# Shaping a minibinder against a Frankiaceae helicase

A phenylalanine, flanked by a glycine and a proline, lies in a surface loop of a helicase from Frankiaceae. That loop and the neighbouring helices form the site for an 83-residue helical minibinder. All structures here are computer models, and every effect on binding is predicted from them rather than measured.

Target sequence, possibly a single domain of the helicase: MNNEPQIAAADRARRRERLEHSVQQLSDAQVQADEDEFRLGLAALREFSHNHGHTRVPDGQLDPSGFPLATWVAGQRVAHLEDRLPPARRSALERIPGWQWEPATQR

Starting binder: SEEEELAKLQEIYQDGKEEVKEAAETAGSKEAYEEALEEIIARAKARLAENFPDEKARKYSRWLQRLLEILMRILARRARRRQ

Folding the sequences together gives this model.
Amino acid sequence: MNNEPQIAAADRARRRERLEHSVQQLSDAQVQADEDEFRLGLAALREFSHNHGHTRVPDGQLDPSGFPLATWVAGQRVAHLEDRLPPARRSALERIPGWQWEPATQR
Amino acid sequence: SEEEELAKLQEIYQDGKEEVKEAAETAGSKEAYEEALEEIIARAKARLAENFPDEKARKYSRWLQRLLEILMRILARRARRRQ
């Protein structure tokens, strides 16, 4: 019996495994960068809350370092609404004074 | 000055946001939209490299990309809600 088809299938399986490993490594790096970004956004939002007494960041507003705080905050609210926000992140946002998941319509 | 740097950054970000909104309205396919998005990001990153020192330009470029990704999700959600 000729084993060439079985050898080719094994080669494809090994390539698939190597690809899956590489994708997982990239995913781990993306997770770390995403965690760093959340920490930065949370700190910026905390500072905004401290200075303004609320978390209704005006559309288009950056924090003093140039971080796009308004869009980032909107992104967190959408993620929560779509049930994509991890519980730890939800809790961290809820601890910020003045945080609201559905704020009044911004003027 | 820092005020001038922030104003320039805000200008570049706003231009990118407006271009993404226009591309989302006019692209005829997902592929056309993704190609437009790559071009918009590339142009904005080039402007950042022209206007800021390398370290700041890299940081602002990373934030720009995340900003536009978030905007895409917001626009997609708004379209669903209108239906």
């Amino acid at each position: 019996m000729n084993n060439e088809p079985q050898i080719a299938a094994a080669d494809r399986a090994r390539r698939r495994e190597r690809l899956e490993h590489s994708v997982q490594q990239l995913s781990d790096a993306q997770v770390q960068a995403d965690e760093d970004e959340f920490r930065l956004g949370l700190a910026a939002l905390r500072e905004f809350s401290h200075n303004h007494g609320h978390t209704r960041v005006p559309d288009g507003q950056l924090d003093p370092s140039g971080f796009p705080l308004a869009t980032w905050v909107a992104g967190q609210r959408v993620a929560h609404l779509e049930d994509r926000l991890p519980p730890a992140r939800r809790s961290a946002l809820e601890r910020i004074p003045g945080w609201q998941w559905e704020p009044a319509t911004q003027r | 000055s820092e005020e001038e740097e922030l104003a320039k950054l805000q200008e570049i970000y706003q231009d990118g946001k407006e271009e993404v909104k226009e591309a989302a309205e006019t692209a005829g396919s997902k592929e056309a939209y993704e190609e437009a998005l790559e071009e918009i990001i590339a142009r904005a990153k080039a402007r950042l490299a022209e206007n800021f020192p390398d370290e700041k330009a890299r940081k602002y470029s990373r934030w720009l990309q995340r900003l536009l990704e978030i905007l895409m999700r917001i626009l997609a959600r708004r379209a669903r809600r209108r239906q």

In the starting model, the binder's helix 1 lies along the target loop that runs from Asp59 to Pro68. Helix 3 crosses the same loop and continues toward the target's Thr71, Leu81 and Glu82. Each candidate is made from the best design so far, called the reference, and compared with it. Replacements are always in the binder.

## Candidate 1

What happens when Trp63, in helix 3, is changed to Ile?

Prediction: Computed binding goes down sharply. In the reference, the tryptophan rests against the target's Leu40, Gly66, Phe67 and Pro68, whereas the variant has no reliable bound arrangement. Isoleucine is also hydrophobic, but its compact, branched side chain probably cannot cover the surface that a broad indole ring does. The starting design remains the reference.

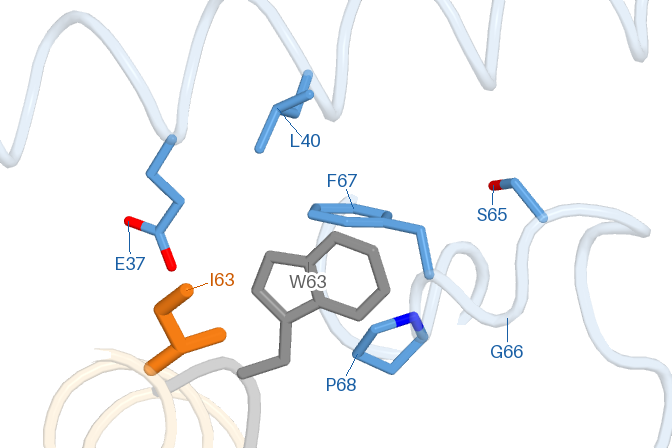
Trp63 to Ile beside target Leu40, Gly66, Phe67 and Pro68, with the old side chain gray, the new one orange and target residues blue. In every panel, a dashed line is a polar contact in that particular model; the text counts only contacts that most of the models share.

## Candidate 2

One turn further along helix 3, what does Leu67 to Ala do?

Prediction: The modelled interface improves. Alanine touches the target's Pro68 and Thr71, just as leucine does. Other binder residues gain contacts: Tyr13 meets Gly60 and forms a hydrogen bond to Thr71, while Ile74 reaches Ala74. A small side chain here may let both helices settle closer to the target. This candidate becomes the reference.

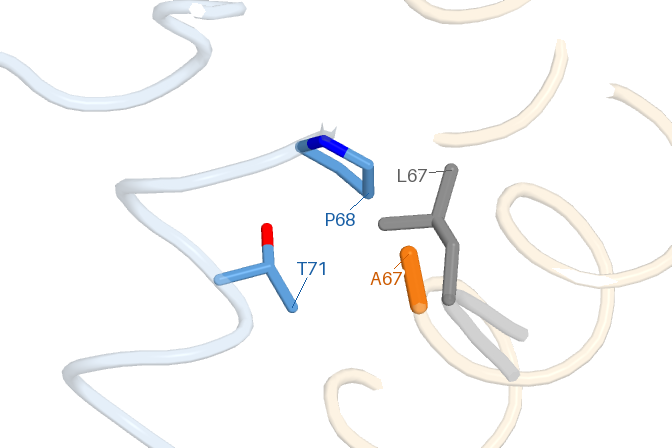
Leu67 to Ala, with target Pro68 and Thr71.

## Candidate 3

How does the binder respond to Ala46 to Glu in helix 2, together with Ile74 to Val and Ala76 to Glu in helix 3?

Prediction: The combination is predicted to be neutral. Positions 46 and 76 have no lasting contact with the target before or after. The shorter Val74 still meets the target's Ala74 but no longer reaches Val78, and binder Arg77 loses its packing against Glu82. These losses appear tolerable, but the replacements are not kept.

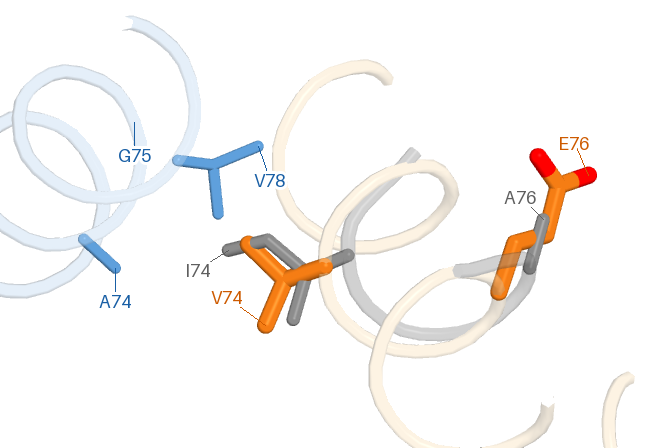
Ile74 to Val and Ala76 to Glu, with target Ala74, Gly75 and Val78.

## Candidate 4

What if Tyr13 to Lys in helix 1 is combined with Ile70 to Arg and Arg73 to Tyr in helix 3?

Prediction: The calculation strongly disfavors this set, and its placement on the target becomes uncertain. In the reference, Tyr13 covers the target's Gly60, Leu62 and Pro68 and hydrogen-bonds to Thr71. Ile70 leans on Thr71, and Arg73 pairs with Glu82, though close to the like-charged Arg84. Putting long, charged side chains at two packing positions may be costly, but no single replacement can be blamed. The reference stands.

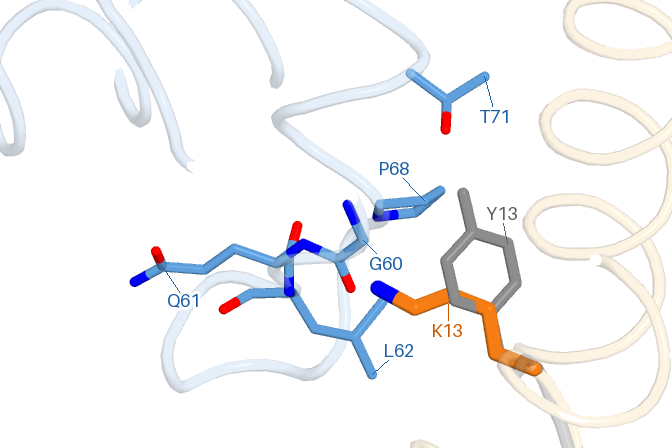
Tyr13 to Lys near target Gly60, Leu62, Pro68 and Thr71, with the variant laid onto the earlier design's pose.

## Candidate 5

Does Tyr60 to Ser, in helix 3, make a difference?

Prediction: Yes, predicted affinity decreases. The tyrosine only grazes the target's Ser65, and serine makes no lasting contact. More telling is that binder Leu9 loses its hold on Leu62 and Gly66. The large ring may help position helix 1 against the loop, an indirect role that its own target contact would not suggest. Tyr60 stays.

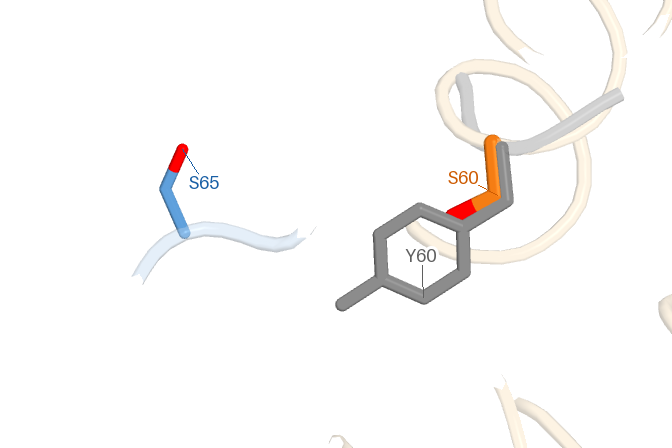
Tyr60 to Ser, with target Ser65.

## Candidate 6

How do Ala67 to Gln and Ile70 to Val, both in helix 3, fare together?

Prediction: The modelled interface deteriorates badly, leaving no dependable binding pose. In the reference, Ala67 fits against the target's Pro68 and Thr71, and Ile70 also touches Thr71. Valine is a modest trim, while glutamine brings length and a polar amide to a close nonpolar contact. Glutamine is thus the likelier cause, although the two are not separated here. Neither is kept.

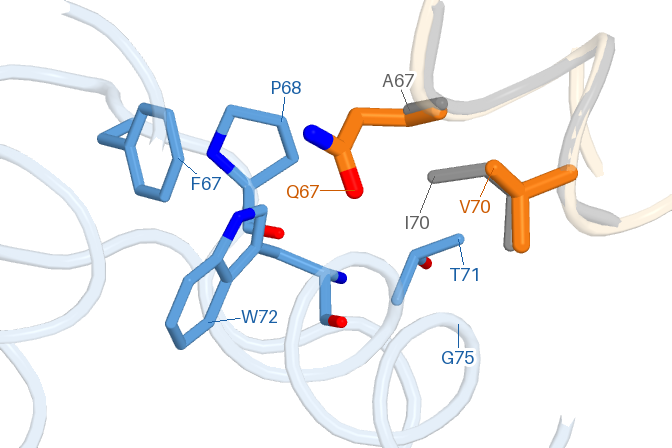
Ala67 to Gln and Ile70 to Val near target Pro68 and Thr71, with the variant superimposed on the earlier design's pose.

## Candidate 7

What comes of Ser61 to Lys in helix 3?

Prediction: Computed binding is essentially unchanged. Neither side chain engages the target steadily, so the added positive charge has no evident partner there. The reference keeps Ser61.

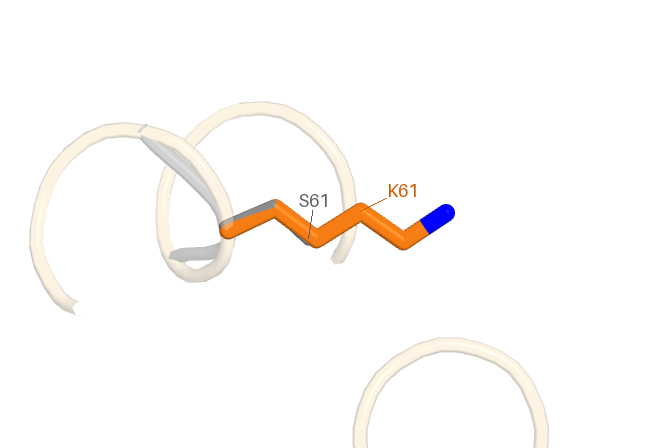
Ser61 to Lys, with no target residue close enough to be drawn.

## Candidate 8

Suppose helix 3 takes both Ala67 to Lys and Arg73 to Lys. What follows?

Prediction: Predicted affinity decreases steeply, and the binder finds no convincing position on the target. Lysine at 73 preserves the charge that pairs with the target's Glu82 in the reference. Lysine at 67 puts a long, charged chain where a methyl group meets Pro68 and Thr71, which seems the more disruptive change, though it is not tested alone. Both are dropped.

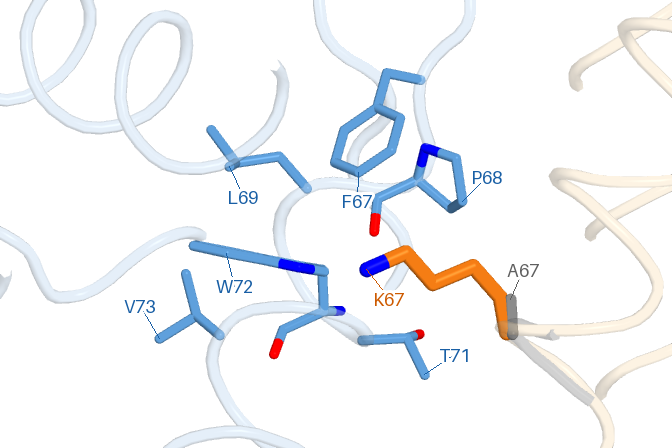
Ala67 to Lys near target Phe67, Pro68 and Thr71, with the variant placed on the earlier design's pose.

## Candidate 9

What is the effect of Arg66 to Ser with Ile70 to Ser, on successive turns of helix 3?

Prediction: The pair is predicted to be highly deleterious, and no trustworthy complex emerges. In the reference, Arg66 forms a salt bridge with the target's Glu37 and Ile70 packs against Thr71. Serine has neither the charge for the first job nor much surface for the second, and it favors helices less. Any of these effects could contribute. The reference is unchanged.

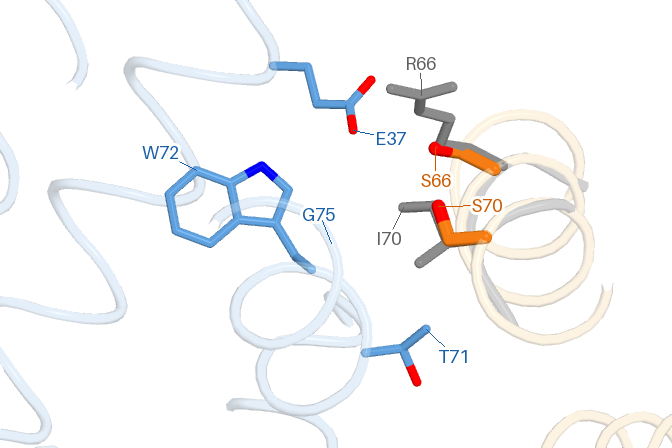
Arg66 to Ser and Ile70 to Ser near target Glu37 and Thr71, with the variant overlaid on the earlier design's pose.

## Candidate 10

Where does Leu9 to Thr in helix 1 lead when joined by Trp63 to Asn and Arg73 to Lys in helix 3?

Prediction: Computed binding drops a long way, with no well-defined pose. Leu9 normally contacts the target's Leu62 and Gly66, next to the patch covered by Trp63, and both give way to smaller, more polar residues. Given candidate 1, losing the tryptophan could be enough, so little can be concluded about Thr9 or Lys73. None is carried forward.

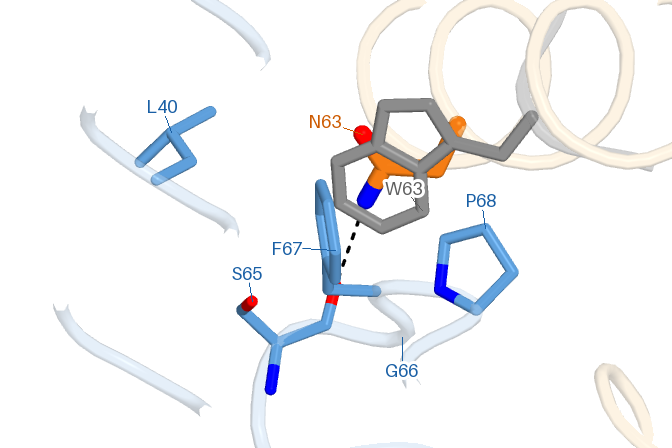
Trp63 to Asn, with target Leu40, Gly66, Phe67 and Pro68.

## Candidate 11

What does Glu3 to Ala, near the start of helix 1, change?

Prediction: The calculation shows no real preference. Position 3 makes no steady target contact as either residue. Binder Arg77 loses its packing against the target's Glu82, a distant change with no obvious explanation. Glu3 is retained.

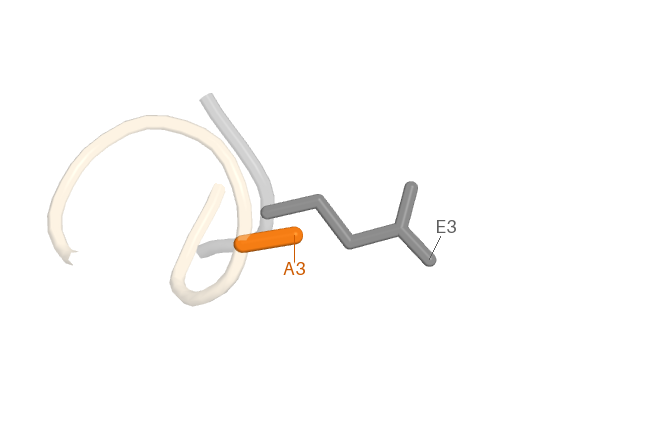
Glu3 to Ala, with no target residue near enough to appear.

## Candidate 12

How does the design fare with Tyr13 to Phe and Lys17 to Ile in helix 1, plus Ile70 to Thr in helix 3?

Prediction: Predicted affinity increases. Phe13 keeps the ring contacts with the target's Gly60, Leu62 and Pro68 but lacks the hydroxyl that bonds to Thr71. Ile17 gives up a salt bridge with Asp59 and just brushes Gly60. Thr70, branched like isoleucine, still packs against Thr71.

These contacts do not explain the gain, and no replacement can be singled out. They do suggest that the lost hydrogen bond and salt bridge are dispensable. All three replacements enter the new reference.

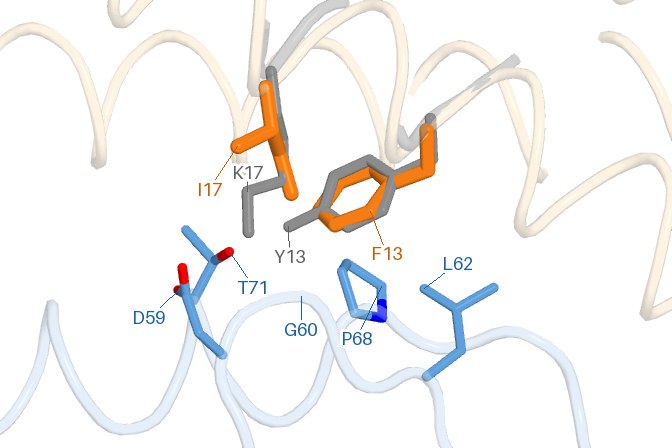
Tyr13 to Phe and Lys17 to Ile, with target Asp59, Gly60, Leu62, Pro68 and Thr71.

## Candidate 13

What happens with Ala67 to Ile and Arg73 to Gln in helix 3?

Prediction: This pair is heavily disfavored by the calculation, which cannot place the binder with confidence. Glutamine removes a positive charge near the target's Arg84, which by itself might be expected to help. Suspicion therefore falls on Ile67, against Pro68 and Thr71. Leucine is accommodated there in the starting design, but isoleucine branches nearer the backbone and may be harder to fit. That remains an inference, and the reference holds.

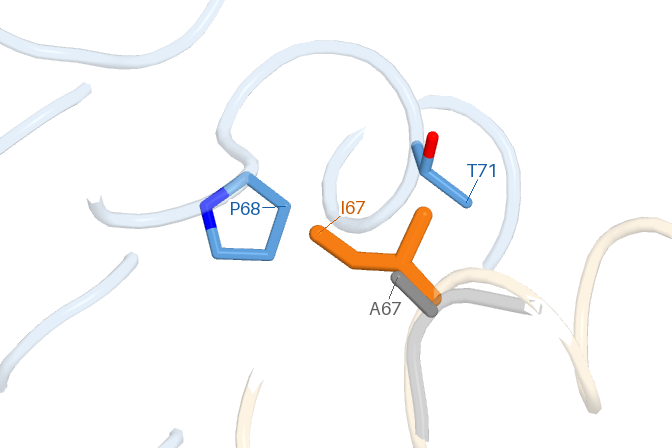
Ala67 to Ile beside target Pro68 and Thr71, with the variant laid onto the earlier design's pose.

## Candidate 14

What results from Phe13 to Ala in helix 1 together with Arg77 to Phe in helix 3?

Prediction: Computed binding goes up. Ala13 retains only a light touch on the target's Leu62. Phe77 gives up arginine's salt bridge with Glu82, but still packs against Leu81 and Glu82 and now reaches Val78. Nearby, binder Ile74 gains contact with Gly75, and Arg80 forms a salt bridge with Glu82.

A ring plausibly suits the nonpolar surface of Val78 and Leu81, with Arg80 supplying the charge. The individual contributions are unknown, but position 13 evidently need not be aromatic in this setting. This candidate becomes the reference.

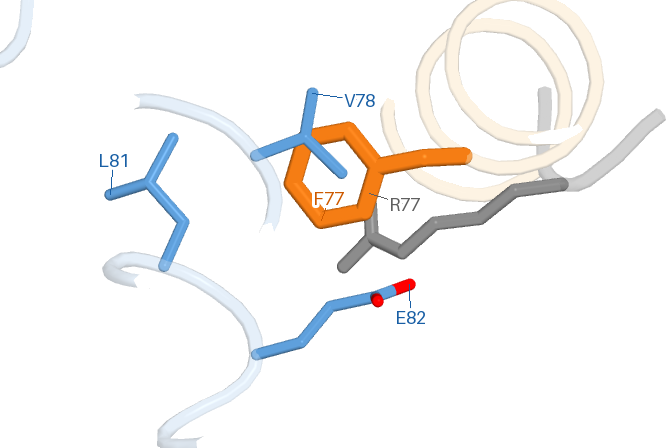
Arg77 to Phe with target Val78, Leu81 and Glu82, the old binder laid onto the new pose.

## Candidate 15

How much does Lys21 to Ser, in helix 1, matter?

Prediction: It is predicted to be neutral. The lysine forms a salt bridge with the target's Asp59, and serine has no steady contact. Ion pairs at the edge of an interface often add little because water competes for both charges, which may be the case here. Lys21 stays.

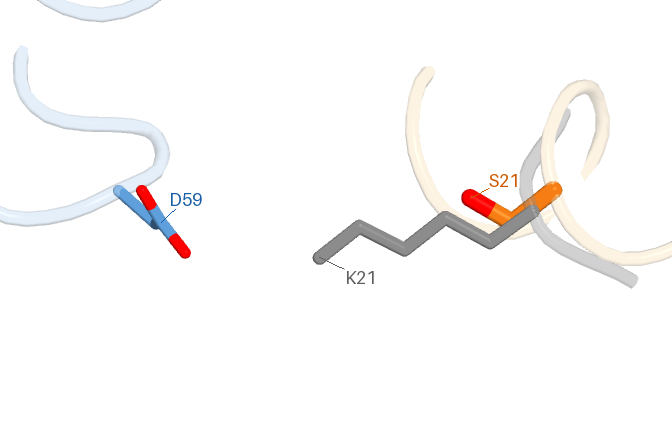
Lys21 to Ser, with target Asp59.

## Candidate 16

What do Glu35 to Asp in helix 2 and Trp63 to Arg in helix 3 do together?

Prediction: The modelled interface deteriorates severely. Position 35 has no lasting target contact in either form. Arg63 hydrogen-bonds to the backbone of the target's Ser65 and still touches Pro68, but the packing on Leu40, Gly66 and Phe67 is gone. The likely lesson is that a flexible, charged chain cannot stand in for the indole, even with a new hydrogen bond. Neither replacement is kept.

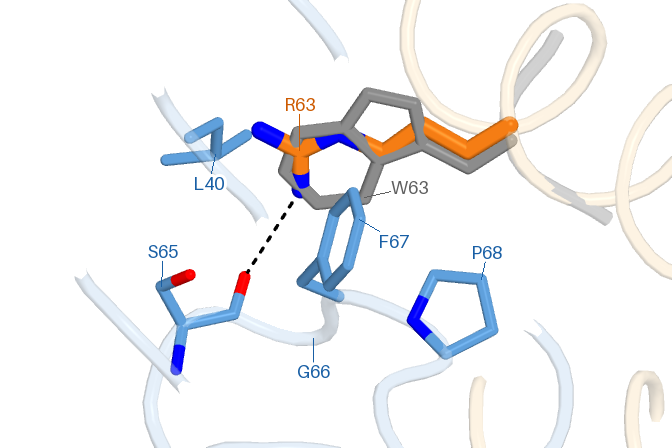
Trp63 to Arg, with target Leu40, Ser65, Gly66, Phe67 and Pro68.

## The resulting design

Candidate 14 is the best design overall. It differs from the start by Tyr13 to Ala (by way of Phe), Lys17 to Ile, Leu67 to Ala, Ile70 to Thr and Arg77 to Phe. Its interface is modelled with confidence, and its predicted binding is far better than that of the starting binder.

Final sequence: SEEEELAKLQEIAQDGIEEVKEAAETAGSKEAYEEALEEIIARAKARLAENFPDEKARKYSRWLQRALETLMRILAFRARRRQ

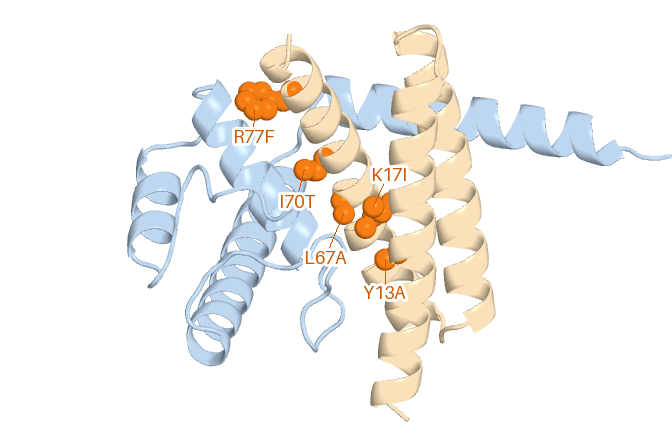
The whole final complex, with the target pale blue, the binder pale orange and side chains that differ from the start as orange spheres.

## What this target wants

The predictions favor tryptophan at binder position 63, spread over the target's Leu40, Gly66, Phe67 and Pro68, and a small alanine at 67, against Pro68 and Thr71. Along the target loop, binder Leu6 and Leu9 pack on Leu62, while Gln10 hydrogen-bonds to the backbone of Gly60 and Leu62. Tyr60 is worth keeping, apparently as support for Leu9.

Further along helix 3, the favored design has a branched threonine at 70, Ile74 against the target's Ala74, Gly75 and Val78, and an aromatic ring at 77 beside Val78 and Leu81. Binder arginines meet the surrounding acidic residues: Arg66 pairs with Asp34 and Glu37, Arg80 with Glu82, and Arg81 with Glu102. Their separate contributions are untested. Salt bridges to Asp59 appear optional, as does a ring at position 13.

The calculations argue most clearly against replacing Trp63. They also caution against Gln, Lys or Ile at 67, charged side chains at 13 and 70, and serines at 66 and 70, although each of these is seen only alongside other replacements.